Target: DUF982 domain-containing protein from Phyllobacterium.

Target sequence: MRDLPFPYVTIETEQLGGTRNISSVEEAADFLEMYWPIKKGEKFVEAKQACIEALEGKIMCTAARSAFIEAAKEADIYVAEKRL

Starting antibody Fv, numbered sequentially along each chain: VH: QVQLQQSDAELVKPGASVKISCKASGYTSEGNRSHWAKQKPEQGLEWIGYINPETGTTKYNEKFKGKATLTADKSSSTAYMQLNSLTSEDSAVYFCKRTGSNHWGQGTTLTVSS VL: DIQMTQSPASLSVSVGETVTITCRASENIGLFLAWYQQKQGKSPQLLVYAVKNLADGVPSRFSGSGSGTQYSLKINSLQSEDFGSYYCQHSSDYPRTFGGGTRLEIK

The predicted pose of the binder on its target:
Amino acid sequence: MRDLPFPYVTIETEQLGGTRNISSVEEAADFLEMYWPIKKGEKFVEAKQACIEALEGKIMCTAARSAFIEAAKEADIYVAEKRL
Amino acid sequence: QVQLQQSDAELVKPGASVKISCKASGYTSEGNRSHWAKQKPEQGLEWIGYINPETGTTKYNEKFKGKATLTADKSSSTAYMQLNSLTSEDSAVYFCKRTGSNHWGQGTTLTVSS
Amino acid sequence: DIQMTQSPASLSVSVGETVTITCRASENIGLFLAWYQQKQGKSPQLLVYAVKNLADGVPSRFSGSGSGTQYSLKINSLQSEDFGSYYCQHSSDYPRTFGGGTRLEIK
């Protein structure tokens, strides 16, 4: 599987039960696209772009993870993360 | 299987305030944001806002700013909505929903009568 | 605020028929569209999320479709338990807003 795994990030989900552990760039991209609580914001846009670039091999998956964490904090859905 | 139990129906006079509660019980490992909605007797759902009790963050529909105040008590797993300066236009069923739940609370009917 | 225009306001139909409910957004909402079902006297329940994904336990006779500003909920071979009200809701921005609802009644 080529989904670019990373140590999990736990987020709240509005339309799926409770919290979810997001543990890959592909999963993060899916959540940003389908389940994000607000379809705008500087960190939201940066995270979407970072996920695309990581999937294209242009940046490390850990950079996309960091961008995803910042987007989750911006949207008020960040819960926890597994330390690197 | 989180269950949401809302406080009982209220009958109040214009100008009063009420505080509706929404208690979560049962197994819970999910997120904490509690959303609130208003439904007039025959139709129409309106989103009021949410509260995240972990961060204290609230977000309100502008239509309800000043009308509704959302608070929460983490220790009792209870969210609250206070409605102020009640008029007959506030008569409705009010629902709470916890983030991620497919089911809402059972609703609290508010009747404001002169 | 994003406006959700839902039609029809009501339908009177028989068991076994196929119905389509539509919802139009005042601006592009992408995949951020959900459908809720509400039986009389009950609270709403999530039916479809992200346009076309069925919530757990929702039978396959329900389907969602659409993109941009135009969205539909289709119910094939309607069953007696499907009567009630249906609402679309967007989640692309705050405030969340709902369509005006569609009351589905038995003929």

All structures and binding effects described here are computed, not measured.

## Round 1

What does heavy-chain G31N/Y50L do?

Prediction: Computed binding goes down sharply, and no reliable pose emerges. Leucine cannot make the hydrogen bond from Tyr50 in CDR-H2 to target Asp76, a plausible cost, though Asn31 may also contribute.

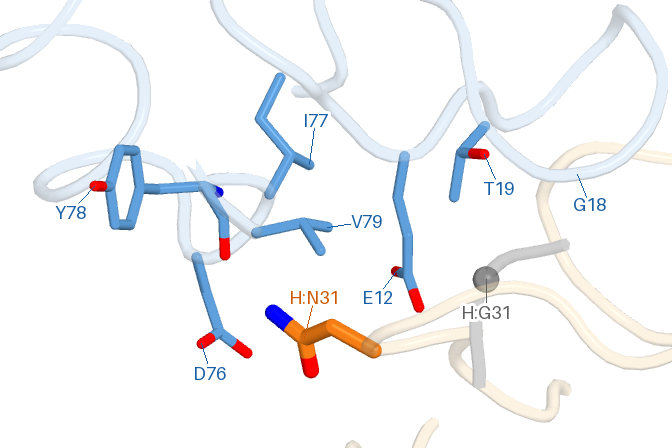
Heavy-chain G31N near target Glu12 and Gly18, with old side chains gray, new ones orange and target residues blue. In every panel, a dashed line is a polar contact in that particular model; the description keeps to bonds found in a majority of the models.

## Round 2

How does heavy-chain N32M fare with light-chain F32N?

Prediction: The predicted effect is positive, and both become part of the baseline. In CDR-H1, Met32 rests against target Gly18, replacing a backbone hydrogen bond to Glu12. In CDR-L1, the smaller Asn32 meets target Tyr35, whereas phenylalanine lay against Met34, Trp36 and Lys39. Heavy-chain Arg33 gains a salt bridge to target Glu14, while Gly100 loses its backbone bond there. Neither substitution can be credited alone.

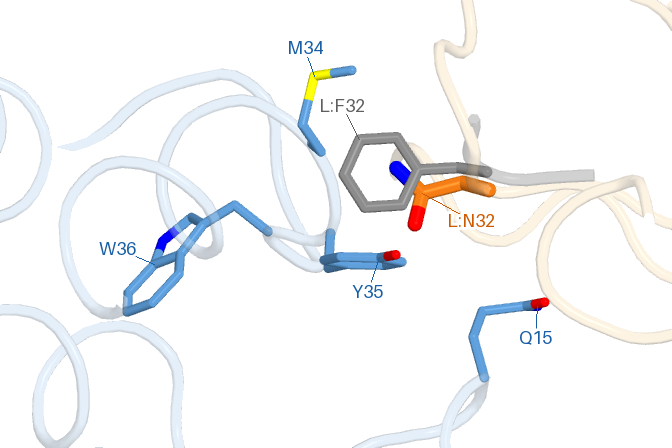
Light-chain F32N among target Met34, Tyr35 and Trp36.

## Round 3

What about heavy-chain G31N with light-chain N32M/S92G?

Prediction: Predicted binding is greatly reduced. Light-chain Met32 spreads across target Gln15, Tyr35 and Trp36, while the other sites make only faint contact. Heavy-chain Arg33 trades target Glu14 for contacts along Asp76 to Tyr78, and Thr99 loses its hydrogen bond to target Glu12. The extra bulk may disturb the fit.

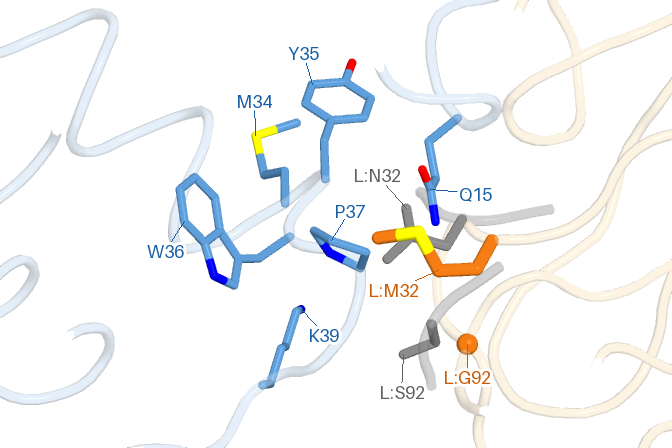
Light-chain N32M/S92G beside target Gln15, Tyr35 and Trp36.

## Round 4

Does heavy-chain S29R with light-chain S92G make a difference?

Prediction: Predicted binding is essentially unchanged. Arg29, like serine, only grazes target Thr19, and Gly92 stays marginal near target Pro37 and Ile38. Heavy-chain Thr99 again loses its bond to target Glu12, so that loss alone seems not to explain round 3.

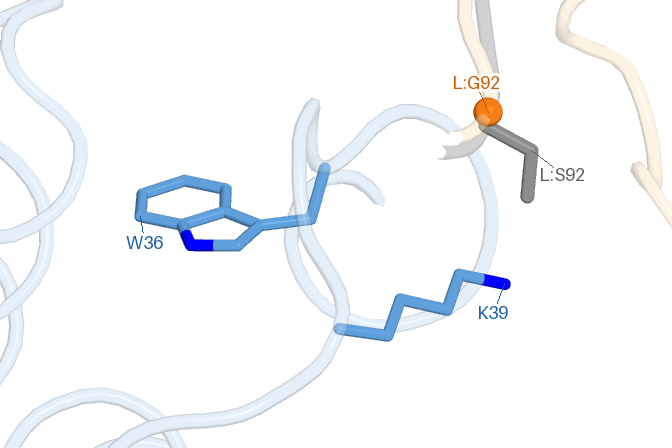
Light-chain S92G near target Trp36 and Lys39.

## Round 5

What follows from heavy-chain R33T with light-chain D93E/Y94W?

Prediction: The predicted effect is strongly negative, leaving the pose uncertain. Short, neutral threonine cannot replace Arg33's salt bridges to target Glu12 and Glu14. Both CDR-L3 side chains also grow beside target Ile38, so crowding is another possible cause.

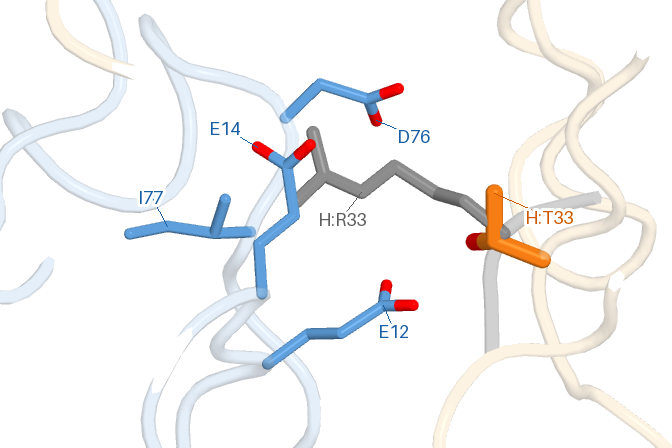
Heavy-chain R33T near target Glu12 and Glu14.

## Round 6

How does heavy-chain T99R do alongside light-chain N32D/D93L?

Prediction: Computed binding drops steeply, without a dependable pose. Thr99 in CDR-H3 lay against target Glu12 and hydrogen-bonded to it; arginine suits the charge but may be too long. Asp32 also brings charge to a position that faced target Tyr35, and Leu93 removes one near Ile38.

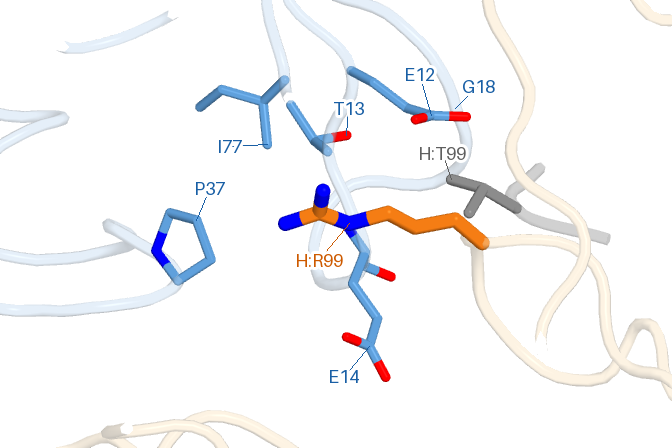
Heavy-chain T99R near target Glu12, Thr13 and Glu14.

## Round 7

What is the effect of heavy-chain S29Y/T57V?

Prediction: The predicted effect is about neutral, and the baseline stays. Tyr29 finds no lasting contact. Val57 sits against target Asp76 as threonine did, suggesting that shape matters more here than the hydroxyl.

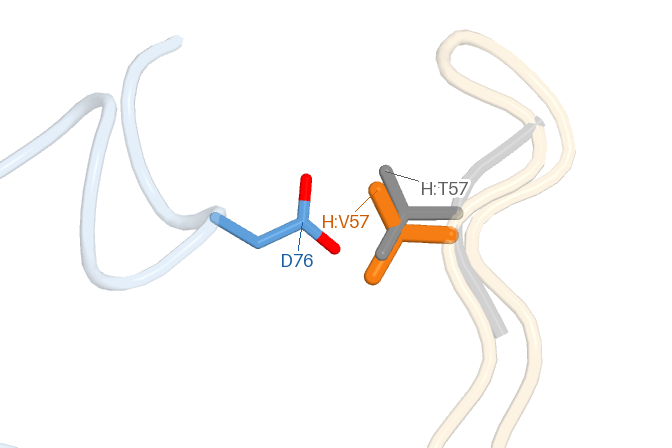
Heavy-chain T57V beside target Asp76.

## Round 8

What happens with heavy-chain T99I and light-chain D93T?

Prediction: Predicted binding is much reduced, and the model cannot place the antibody with confidence. Isoleucine lacks Thr99's hydroxyl for bonding to target Glu12. Asp93 only brushed target Pro37 and Ile38, making Ile99 the likelier cause.

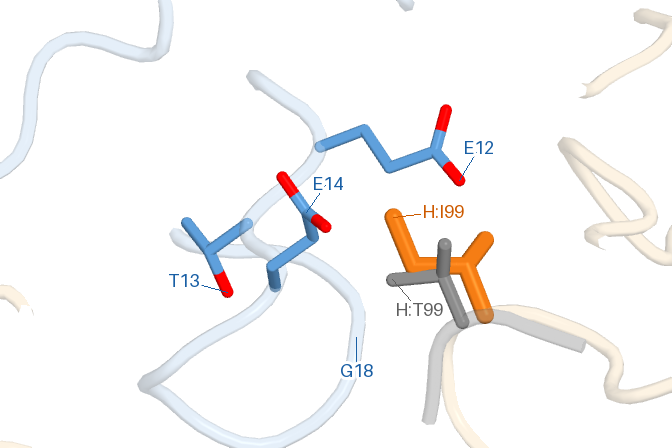
Heavy-chain T99I near target Glu12 and Gly18.

## Round 9

How does light-chain L31M/Y49F fare?

Prediction: Computed binding goes up, and the pair is carried forward. Met31 keeps leucine's contacts with target Met34 and Tyr35 and adds a backbone-to-backbone hydrogen bond with Met34; its flexibility may let the loop settle. Framework Phe49 covers target Gln15 and Leu16 as tyrosine did. Light-chain Asp93 now bonds to the backbone of target Lys39, while heavy-chain Arg33 loses its bridge to Glu14.

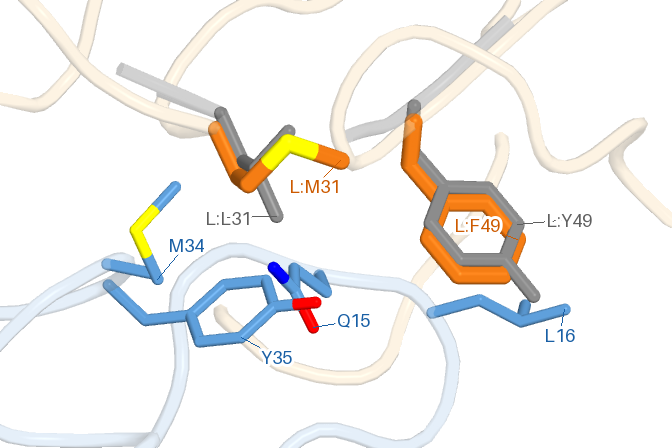
Light-chain L31M/Y49F with target Gln15, Leu16, Met34 and Tyr35.

## Round 10

What does light-chain G30K/F49Y/S92A bring?

Prediction: Predicted binding is improved, giving a new baseline. Where glycine scarcely reached target Met34, Lys30 lies against it, forms a salt bridge with Glu33 and hydrogen-bonds to Glu33's backbone. This probably outweighs Ala92 giving up serine's hydrogen bond to target Lys39. The restored Tyr49 keeps the same contacts.

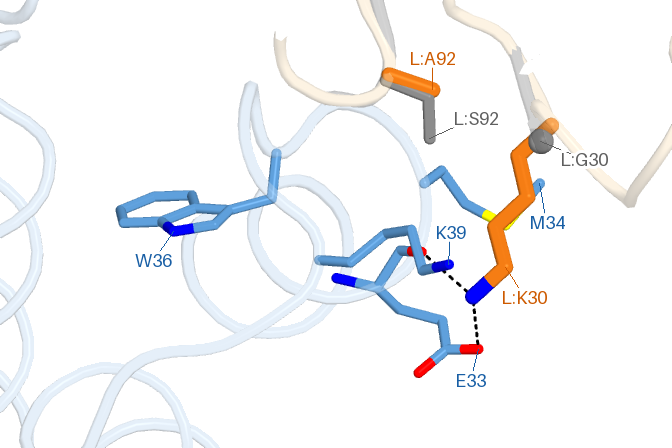
Light-chain G30K/S92A near target Glu33, Met34 and Lys39.

## Round 11

What comes of heavy-chain M32I with light-chain D93N/R96K?

Prediction: Computed binding goes far down. Lys96 stays positive but loses arginine's salt bridge to target Glu14 and its bond to the Pro37 backbone, perhaps for lack of the broad guanidinium group. Asn93 lets go of target Ile38 and Lys39, and Ile32 remains peripheral. The pose shifts, breaking the bonds from light-chain Lys30 and Met31.

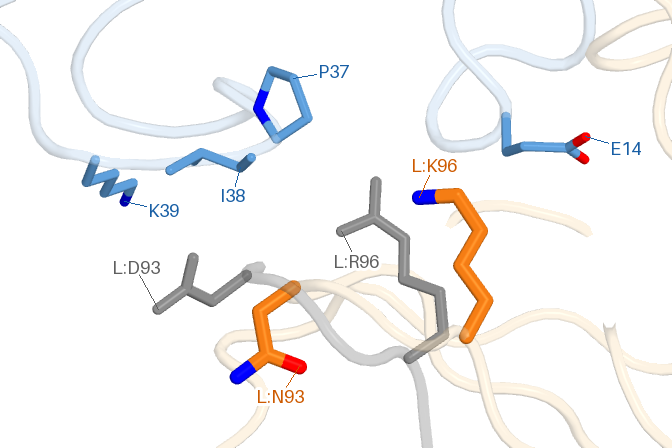
Light-chain D93N/R96K near target Glu14, Pro37 and Lys39.

## Round 12

What does heavy-chain T57V/T99V do?

Prediction: The predicted effect is markedly negative. Val99 resembles threonine in shape and still meets target Glu12, but cannot hydrogen-bond to it. Light-chain Met31 and Asn32 also lose bonds to the backbone of target Met34 and Trp36. Since T57V was tolerated in round 7, Val99 is the likely cause.

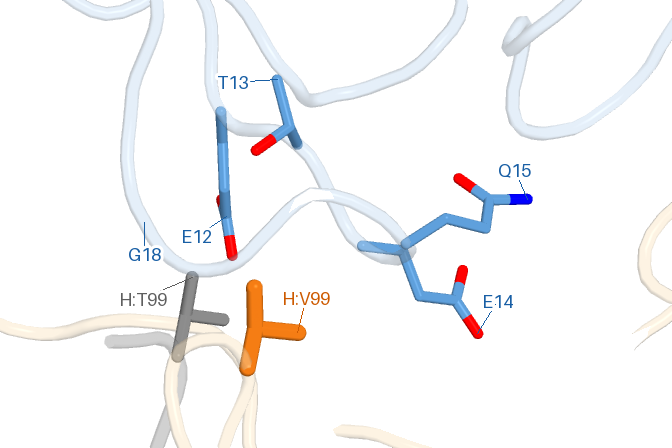
Heavy-chain T99V near target Glu12 and Glu14.

## Round 13

And heavy-chain T99I with light-chain A55I?

Prediction: Predicted binding is substantially reduced. Ile99 touches target Glu12 but loses the hydrogen bond and the contact with Gly18, while position 55 in CDR-L2 remains peripheral. Since the bond lapsed harmlessly in round 4, threonine's small size and polarity may matter beyond that bond.

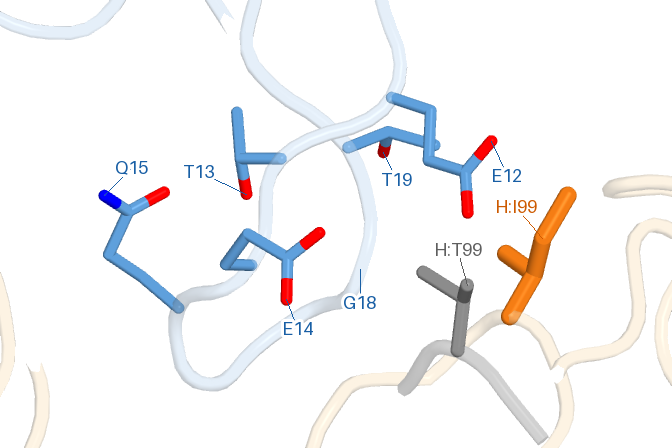
Heavy-chain T99I beside target Glu12, Glu14 and Gly18.

## Round 14

How does heavy-chain R33K combine with light-chain S91D/D93E?

Prediction: Computed binding falls heavily, and no trustworthy pose is found. Ser91 in CDR-L3 hydrogen-bonded to target Gln15, and aspartate there could be repelled by nearby Glu14. Lys33 and Glu93 keep their charges but alter their reach toward target Glu12 and Lys39, respectively.

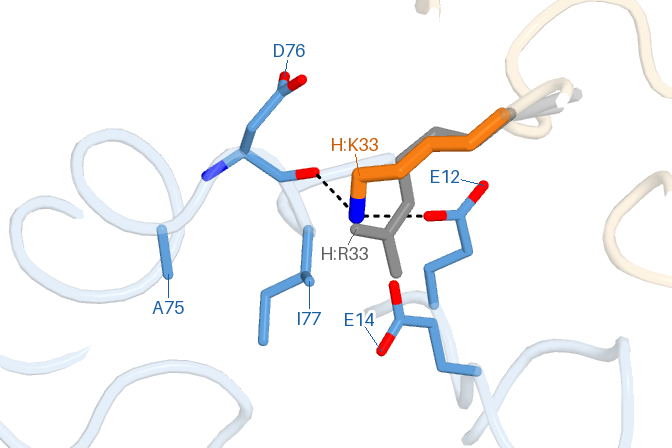
Heavy-chain R33K near target Glu12, Glu14 and Asp76.

## Round 15

What about heavy-chain Y50K with light-chain R96S?

Prediction: The predicted effect is severely negative, with the pose unresolved. Serine is too short to replace Arg96's links to target Glu14 and Pro37. Lysine complements target Asp76 in charge but lacks Tyr50's rigid ring. Either change could be responsible.

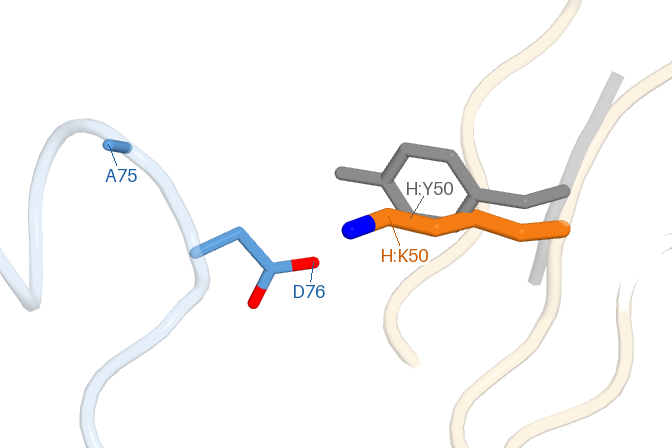
Heavy-chain Y50K beside target Ala75 and Asp76.

## Round 16

What results from heavy-chain R33K with light-chain S91D/Y94L?

Prediction: Predicted binding is sharply reduced. Lys33 preserves the salt bridge to target Glu12, and Leu94 still meets Ile38. Asp91, however, loses serine's bond to target Gln15 and sits close to Glu14. That repulsion may drive the accompanying shift in pose, which separates light-chain Lys30 from target Glu33 and Met34.

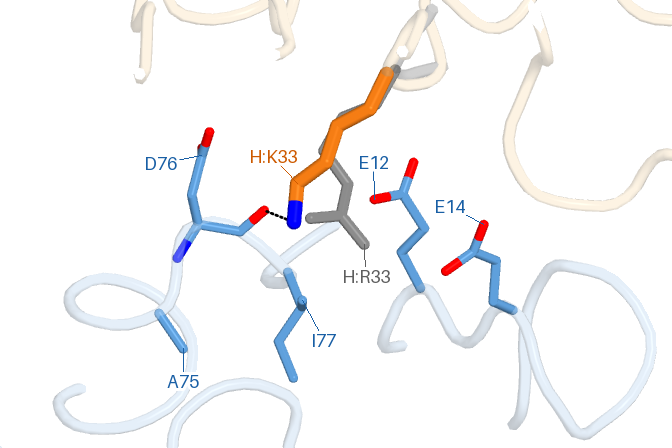
Heavy-chain R33K with target Glu12, Asp76 and Ile77.

## Round 17

What does light-chain K30G/A92S/R96Y do?

Prediction: Computed binding goes down by a wide margin. Gly30 and Tyr96 give up the salt bridges to target Glu33 and Glu14, and light-chain Met31, Asn32 and Asp93 lose their bonds to the target backbone. Gly30 and Ser92 both belonged to earlier baselines, which points to Tyr96 as a major cause.

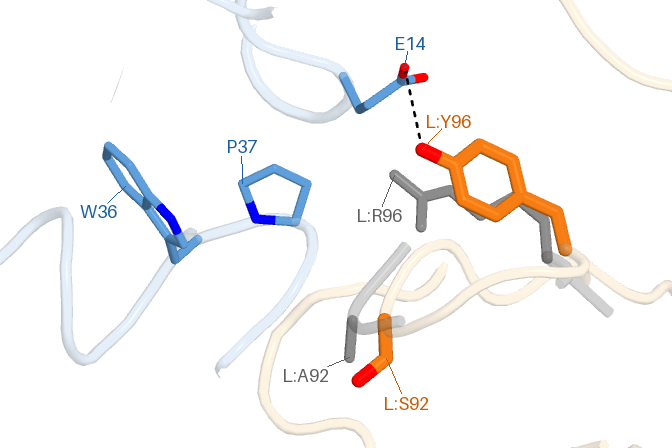
Light-chain A92S/R96Y near target Glu14, Trp36 and Pro37.

## What the predictions favor

The best design comes from round 10 and carries heavy-chain N32M and light-chain G30K/L31M/F32N/S92A. Its predicted binding is greatly improved over the start, with a confidently modelled interface.

Final sequence: VH: QVQLQQSDAELVKPGASVKISCKASGYTSEGMRSHWAKQKPEQGLEWIGYINPETGTTKYNEKFKGKATLTADKSSSTAYMQLNSLTSEDSAVYFCKRTGSNHWGQGTTLTVSS VL: DIQMTQSPASLSVSVGETVTITCRASENIKMNLAWYQQKQGKSPQLLVYAVKNLADGVPSRFSGSGSGTQYSLKINSLQSEDFGSYYCQHSADYPRTFGGGTRLEIK

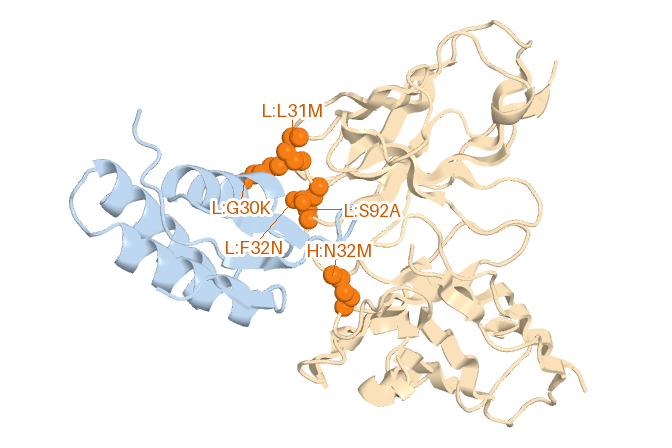
The final complex, with the target pale blue, the antibody pale orange and side chains that differ from the start as orange spheres.

The predictions favor positive side chains facing the target's glutamates: heavy-chain Arg33 at Glu12, light-chain Arg96 at Glu14 and light-chain Lys30 at Glu33. Small hydroxyl-bearing residues suit the same region, with heavy-chain Thr99 at target Glu12 and light-chain Ser91 at Gln15. Target Asp76 takes hydrogen bonds from heavy-chain Tyr50, Asn52 and Thr55.

Along target Met34 to Lys39, the favored light chain combines packing with bonds to the target backbone through flexible Met31 and polar Asn32 and Asp93, while Tyr94 covers Ile38. Either tyrosine or phenylalanine at light-chain 49 suits target Gln15 and Leu16. Heavy-chain 29 and 57 and light-chain 92 appear tolerant.

The predictions argue against hydrophobic or long replacements for heavy-chain Thr99, negative charge at light-chain 91, and replacing light-chain Arg96, even with lysine. Because substitutions were always tested in groups, these individual preferences remain inferences.